Interviewer: The target is a T9SS type A sorting domain-containing protein from Bacteroides.

Target sequence: MYYYHLQSYQTFNPAKGSTAINCYIPLETVNAYIQIYNTMGGMVLKLPIGTKGQNEIYVDTYKLPNGIYIYSLVTDGRLIDTKRMIIAN

Starting nanobody, numbered sequentially: QVQLVESGGGLVQAGGSLRLSCAVSGRTSSIRNNGWFRQAPGKEREFVAGISVSDGSTYVADSAKGRFTISRDNAKNSVYLQMDSLKPEDTALYYCAANRFSEDLVIRMMPFYQYWGQGTQVTVSS

Predicted structure:
């Protein structure tokens, strides 16, 4: 049983955009990604997670329209968890 | 594992009705949403209707709004699609699907469904 600990929060960092994503990646994981979708179901970003354990990933939202997005954790080809976030530049 | 088995498809005249059933079995306690999708020949599979297991909220695609109703029987782990005022363009293979995510927004999104039935054919004649 794994605790992946997926959550997002808003940041006020103009150089990094408005959203950070926290997750925990189990040590035995080979590949891990954050995938971000618009509300029409289209993938707009795929962000590799290169380290195991606790991660904080900043989403570069400069080129994304403001609005609601879905973010998902994918490990080893499996969709682990998914939640919504708001991008407000 | 979760298994889904559709039934209730068939041939019906335009203006008629059909009720599709989906029996859900296996490790059903993890299921958070159920959906119906359809695929007409030569077209991509598309969302038709979805239901949240936790609060019963329903979502219906614009092409089916007012004509189709999704429901769920929690005691039987069964999902239903009542299809009224059928049109020839409703002709398709209809799939029952399920996912395990609590996020309501993914109910309409095919990539987020992990469990699928084999489909039941609905044919609407003029």
């Amino acid at each position: 049983m794994y605790y992946y600990h997926l959550q997002s929060y808003q940041t006020f960092n103009p150089a990094k955009g408005s959203t950070a994503i926290n997750c925990y990646i189990p040590l035995e994981t080979v590949n891990a990604y954050i995938q971000i979708y618009n509300t029409m179901g289209g993938m707009v970003l795929k962000l590799p997670i290169g380290t195991k354990g606790q991660n904080e990933i900043y989403v570069d939202t400069y080129k994304l329209p403001n609005g609601i997005y879905i973010y998902s954790l994918v490990t080893d080809g499996r969709l682990i968890d998914t939640k919504r976030m708001i991008i407000a530049n | 594992q979760v298994q889904l088995v559709e039934s209730g498809g068939g041939l019906v005249q335009a203006g008629g009705s059909l009720r599709l059933s989906c029996a859900v079995s296996g490790r059903t306690s993890s299921i958070r949403n159920n959906g119906w999708f359809r695929q007409a020949p030569g077209k991509e599979r598309e969302f038709v209707a979805g239901i949240s297991v936790s609060d019963g909220s329903t979502y219906v695609a614009d092409s089916a709004k007012g004509r189709f109703t999704i429901s769920r029987d929690n005691a039987k782990n069964s999902v239903y699609l009542q299809m009224d005022s059928l049109k020839p363009e409703d002709t398709a293979l209809y799939y029952c699907a399920a996912n395990r995510f609590s996020e309501d927004l993914v109910i309409r999104m095919m990539p987020f469904y992990q469990y699928w039935g084999q489909g039941t054919q609905v044919t609407v004649s003029s």

Designer: All structures and binding effects here are computed, not measured.

Interviewer: The first trial is R100T+E103S+V106P, in the binder's CDR3 loop. Arg100 hydrogen-bonds to the backbone of target Leu79, Glu103 forms a salt bridge with target Arg84, and both Glu103 and Val106 touch target Ile70. What happens to binding?

Designer: It probably deteriorates sharply. No reliable binding geometry emerges. Losing the salt bridge and constraining the loop with proline could both contribute.

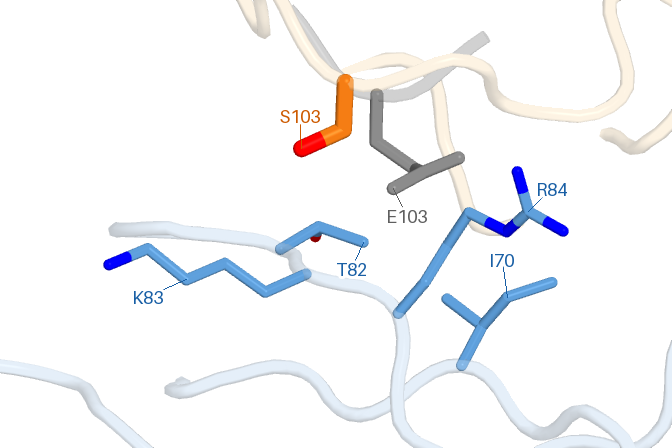
E103S near target Ile70 and Arg84, with the old side chain gray, the new one orange and target residues blue. These views use one predicted model apiece and draw its polar contacts as dashes; some don't hold up in repeat predictions, and the text doesn't count them.

Interviewer: In F101L+E103Y, the binder's Phe101 starts against target Leu79, Asp81 and Thr82. Does the variant gain or lose affinity?

Designer: It loses much of its predicted affinity, and its placement is uncertain. Leucine offers less surface, and tyrosine lacks glutamate's charge.

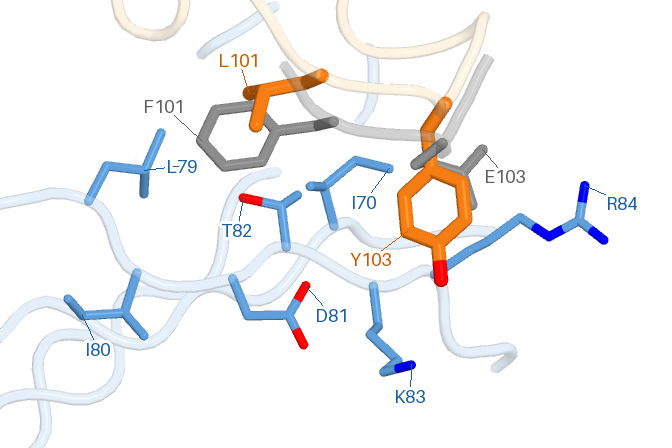
F101L+E103Y beside target Ile70 and Leu79 through Arg84.

Interviewer: E103D+M110P shortens the acid facing target Arg84 and replaces a CDR3 methionine with no steady contact. What would you expect?

Designer: Probably weaker binding, with no dependable pose. Aspartate's shorter reach may matter, but the substitutions aren't separated.

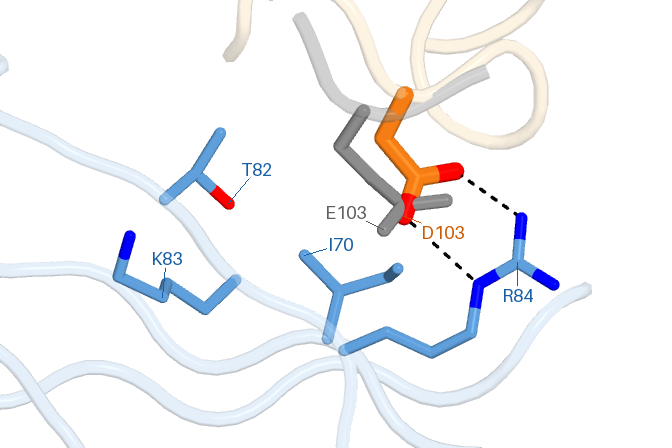
E103D near target Ile70 and Arg84.

Interviewer: Ser102, also in CDR3, has no lasting target contact. Would S102K+E103S+M110P hold on more firmly?

Designer: No, far less firmly in the prediction, and without a clear position. Removing an acid and adding a lysine plausibly suits target Lys83 and Arg84 poorly.

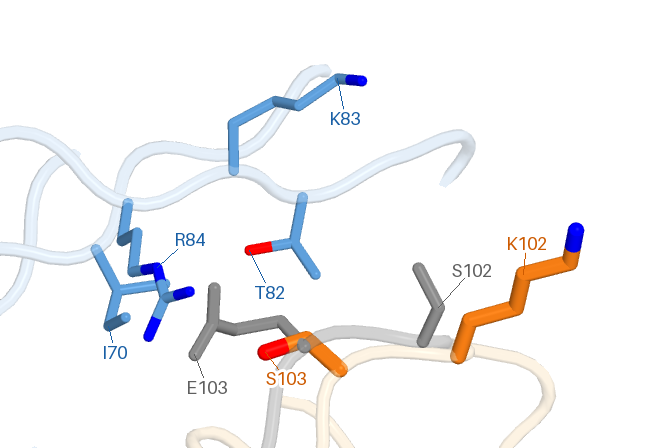
S102K+E103S near target Lys83 and Arg84.

Interviewer: Is E103I alone, replacing the glutamate against target Ile70 and Arg84, an upgrade?

Designer: No, a predicted downgrade, with docking unresolved. This isolates position 103 and suggests that hydrophobic bulk cannot replace the salt bridge.

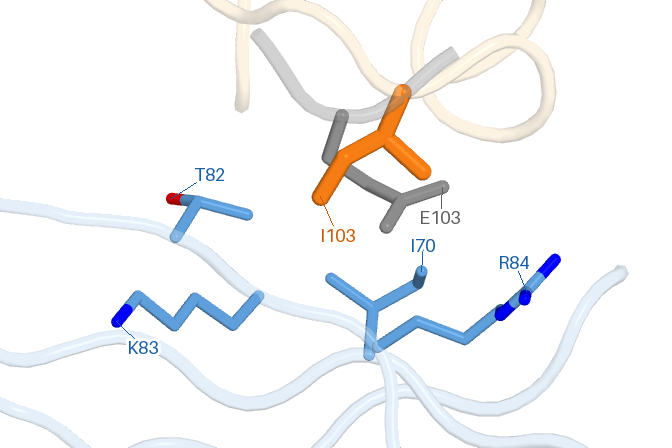
E103I near target Ile70 and Arg84.

Interviewer: F101Y+M109T changes the ring against target Leu79, Asp81 and Thr82, and the CDR3 methionine touching target Thr39, Gly41 and Ile70. True or false: it binds about as well as the current lead, still the starting design?

Designer: False; it is predicted to bind much worse, in no settled orientation. Both substitutions add hydroxyls, which may be costly to bury.

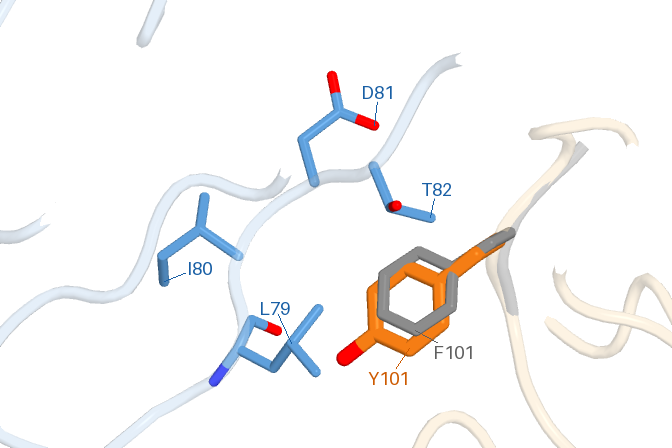
F101Y, overlaid on the earlier design's pose, near target Leu79 through Thr82.

Interviewer: F101N+L105F changes that same ring and the CDR3 leucine resting on target Ile70 and Arg84. How does binding respond?

Designer: It probably deteriorates greatly, and the model cannot place the binder reliably. Asparagine gives up the aromatic surface, while phenylalanine may crowd position 105.

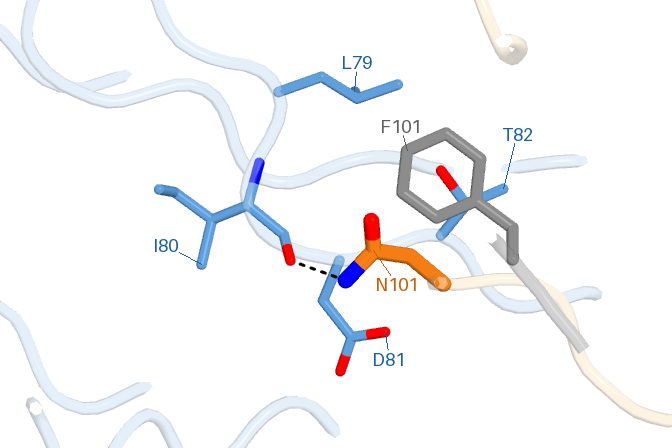
F101N near target Leu79 through Thr82.

Interviewer: In S30R+P111K, the binder's Ser30 in CDR1 has no steady contact, and Pro111 in CDR3 only grazes target Gly41 and Leu79. Is affinity gained or lost?

Designer: It gains predicted affinity and becomes the current lead. Lys111 lies against target Tyr37 and hydrogen-bonds to it, although Glu103 leaves target Ile70. Arg30 finds no stable partner, so lysine's reach and polar tip are the likelier explanation, though not isolated.

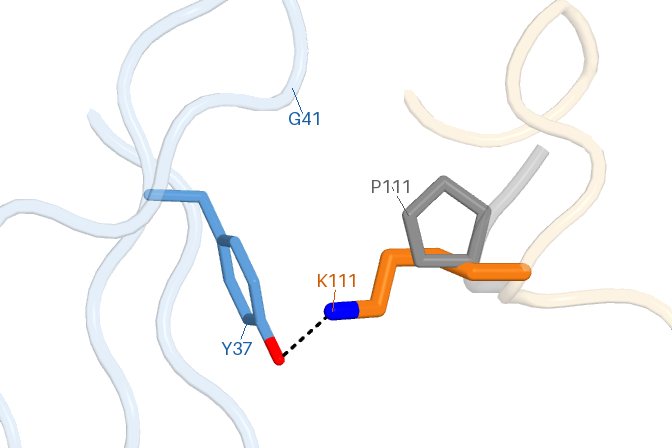
P111K near target Tyr37 and Gly41.

Interviewer: What would you expect from F101S+L105W, replacing the ring at target Leu79, Asp81 and Thr82 and the leucine at target Ile70 and Arg84?

Designer: Probably much weaker binding, with no trustworthy arrangement. Serine may leave a gap, and tryptophan may be too large.

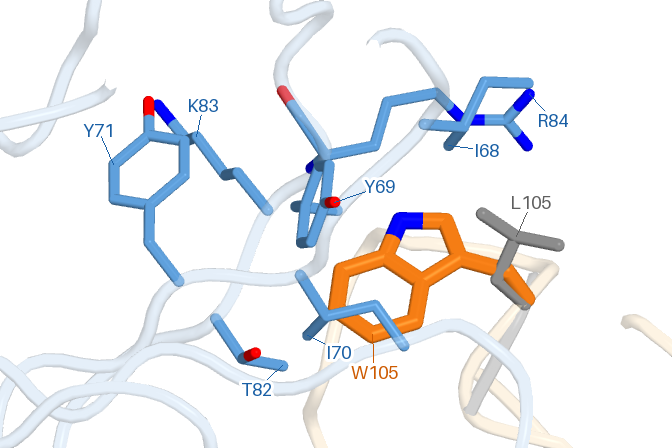
L105W, overlaid on the earlier design's pose, near target Ile68, Ile70 and Arg84.

Interviewer: The binder's Phe112, in CDR3, nestles against target Tyr37, Leu79 and Thr82. Would F112I grip more firmly?

Designer: No, the modelled grip is far weaker and the pose indeterminate. This single substitution suggests that spanning those strand residues takes a broad, flat ring, beyond simple hydrophobicity.

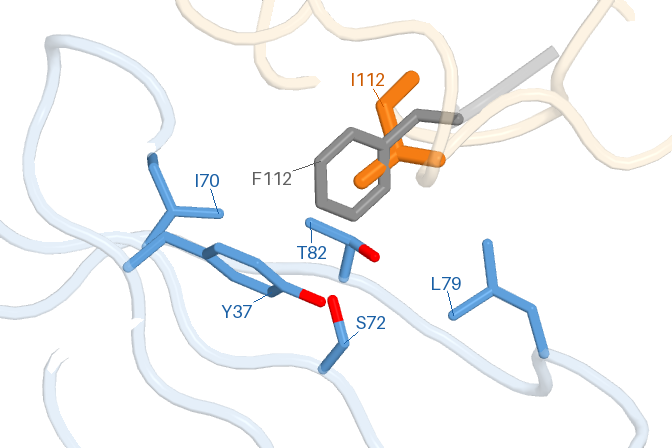
F112I among target Tyr37, Ile70, Ser72, Leu79 and Thr82.

Interviewer: Is M109I an upgrade, given that the methionine touches target Thr39, Gly41 and Ile70?

Designer: Yes, a predicted upgrade, and it is carried forward. Ile109 sits against Met40 and Gly41 in the target's loop. A compact, less flexible hydrophobic side chain may settle there more easily.

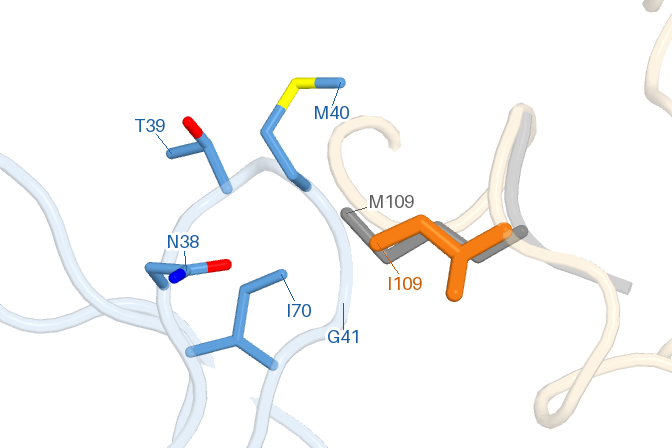
M109I near target Thr39, Met40, Gly41 and Ile70.

Interviewer: R32K+N99M+M110P changes one CDR1 and two CDR3 residues, none in steady contact with the target. True or false: binding stays about equal?

Designer: False; it is predicted to bind better and becomes the current lead. The new residues make no steady contacts either, but the binder's Phe101 now reaches target Ile80, and its Asp104 forms a salt bridge with target Arg84. Loop shape may be responsible, though no single substitution can be credited. M110P also appeared in two losing variants, both of which changed Glu103.

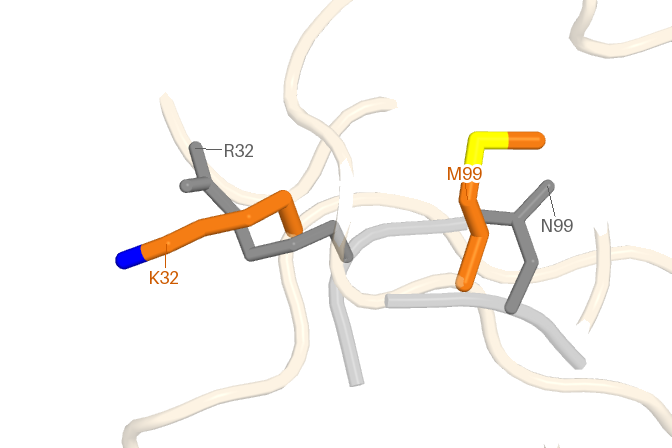
R32K+N99M, with no target residue close enough to be drawn.

Interviewer: Now D104E+I109M+K111V. Asp104 pairs with target Arg84, Ile109 touches target Gly41, and Lys111 rests on target Tyr37 while hydrogen-bonding to Gly41's backbone. What happens?

Designer: Binding probably deteriorates. Glu104 only brushes target Arg84, and Val111 only skims target Leu79. Met109 regains target Thr39 and Ile70, and Arg100 its backbone bond to Leu79, but Glu103 loses target Lys83 and Phe112 loses Ile70. The missing salt bridge and lysine contacts plausibly outweigh the gains.

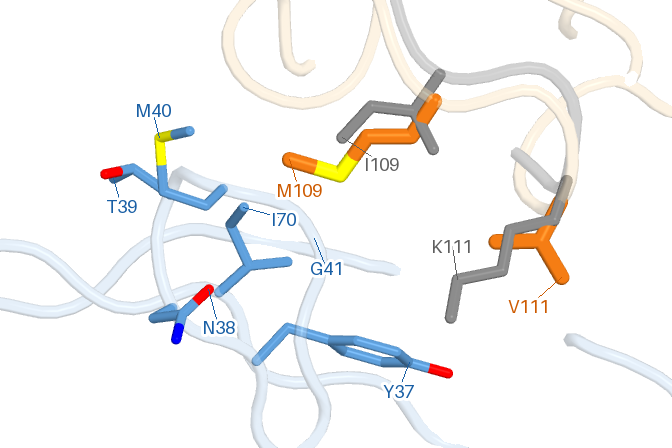
I109M+K111V near target Tyr37 through Gly41 and Ile70.

Interviewer: In the current lead, Leu105 leans on target Arg84 and Ile109 on target Gly41. Does L105Q+I109Y gain or lose affinity?

Designer: It loses heavily in the prediction, leaving the binding mode unclear. Glutamine is more polar than leucine, and tyrosine may be too bulky for the target's loop.

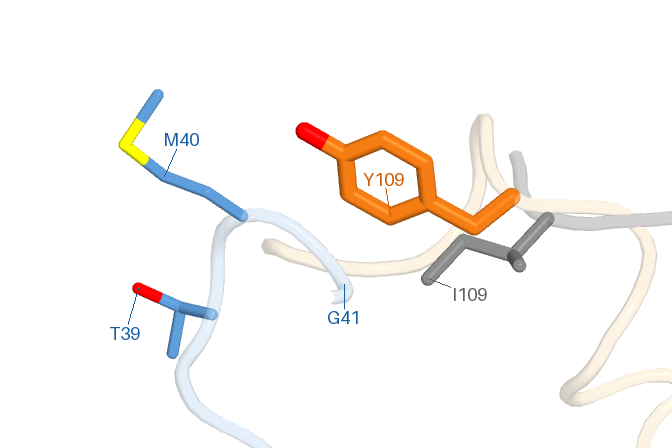
I109Y near target Thr39, Met40 and Gly41.

Interviewer: What would you expect from L105K alone, replacing that leucine against target Arg84?

Designer: Probably much weaker binding. Lys105 holds no steady contact, and the salt bridge from Asp104 to target Arg84 disappears. A positive charge beside that arginine is likely repelled.

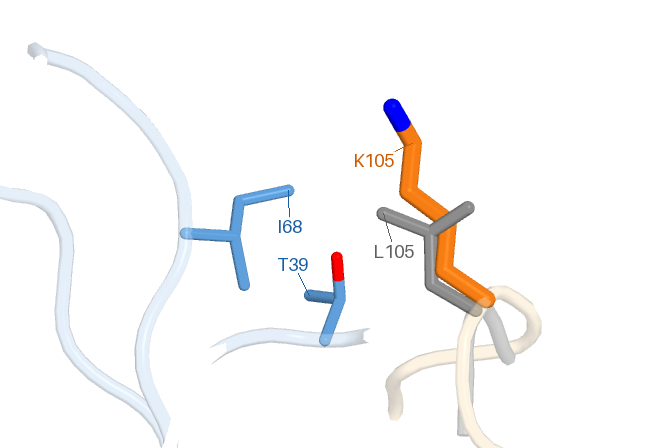
L105K, with the old binder overlaid on the new pose, near target Thr39 and Ile68.

Interviewer: Ser102 still has no steady partner and Ile109 touches target Gly41. Glu103 contacts target Lys83 and Arg84, with both a salt bridge and a backbone hydrogen bond to Arg84. Would S102D+E103D+I109M hold more firmly?

Designer: No, much less firmly, as modelled. Asp103 keeps the salt bridge but loses the hydrogen bond and target Lys83. Asp102 finds no partner, and Met109 touches only target Gly41. Glutamate's length seems to matter as well as its charge, though undoing M109I may also hurt.

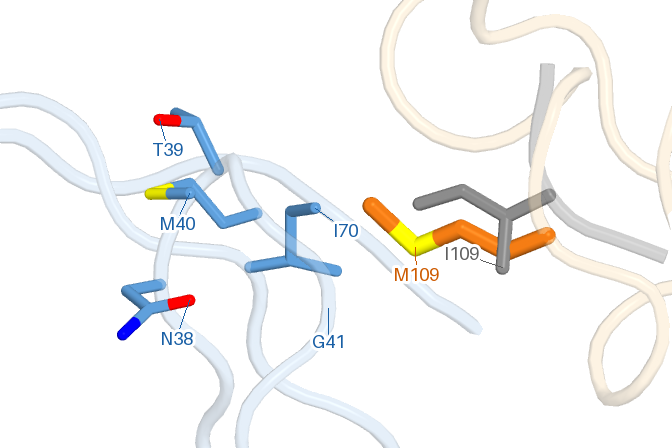
I109M near target Asn38 through Gly41 and Ile70.

Interviewer: R100W+E103R replaces an arginine now just grazing target Leu79 and Ile80, and the glutamate engaging target Lys83 and Arg84. Is it an upgrade?

Designer: No, a large predicted downgrade, with no convincing placement. Reversing the charge opposite two basic residues is the likely problem, though tryptophan's share is unknown.

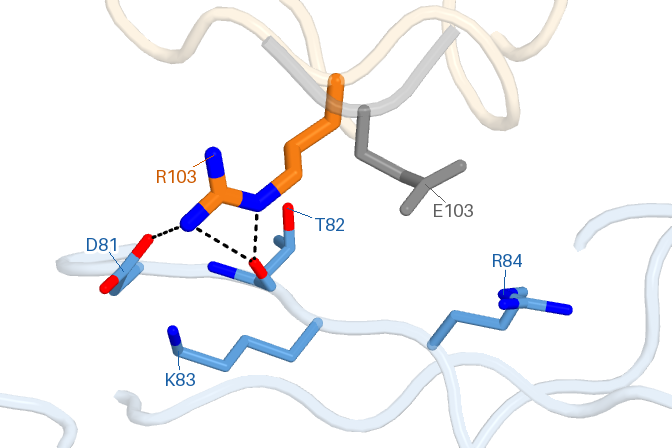
E103R near target Asp81 through Arg84.

Interviewer: Which design is best overall?

Designer: The one carrying S30R+R32K+N99M+M109I+M110P+P111K. It is predicted to bind far better than the start, with a confidently modelled interface.

Final sequence: QVQLVESGGGLVQAGGSLRLSCAVSGRTSRIKNNGWFRQAPGKEREFVAGISVSDGSTYVADSAKGRFTISRDNAKNSVYLQMDSLKPEDTALYYCAAMRFSEDLVIRIPKFYQYWGQGTQVTVSS

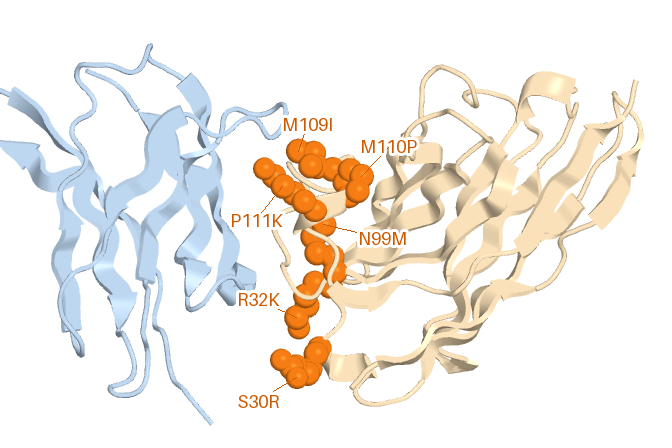
The final complex, with the target pale blue, the binder pale orange and side chains that differ from the start as orange spheres.

Interviewer: What does this target want from a binder?

Designer: The predictions favor a CDR3 that combines hydrophobic contact with acids facing the target's basic patch. Phe112 spans target Tyr37, Ile70, Leu79 and Thr82, Phe101 covers target Leu79 through Thr82, and Val106 touches target Ile70. Glu103 and Asp104 both pair with target Arg84, with Leu105 alongside. At the target's loop, the predictions favor compact Ile109 against Gly41, and Lys111 reaching Tyr37 and Gly41's backbone.

They disfavor positive charge near target Arg84, removing or shortening Glu103, and trading the Phe112 ring for isoleucine. Every variant changing Phe101 or Asp104 also fared worse, though always alongside other substitutions. Positions without direct contact remain worth exploring, since they may shape how the loop presents these side chains.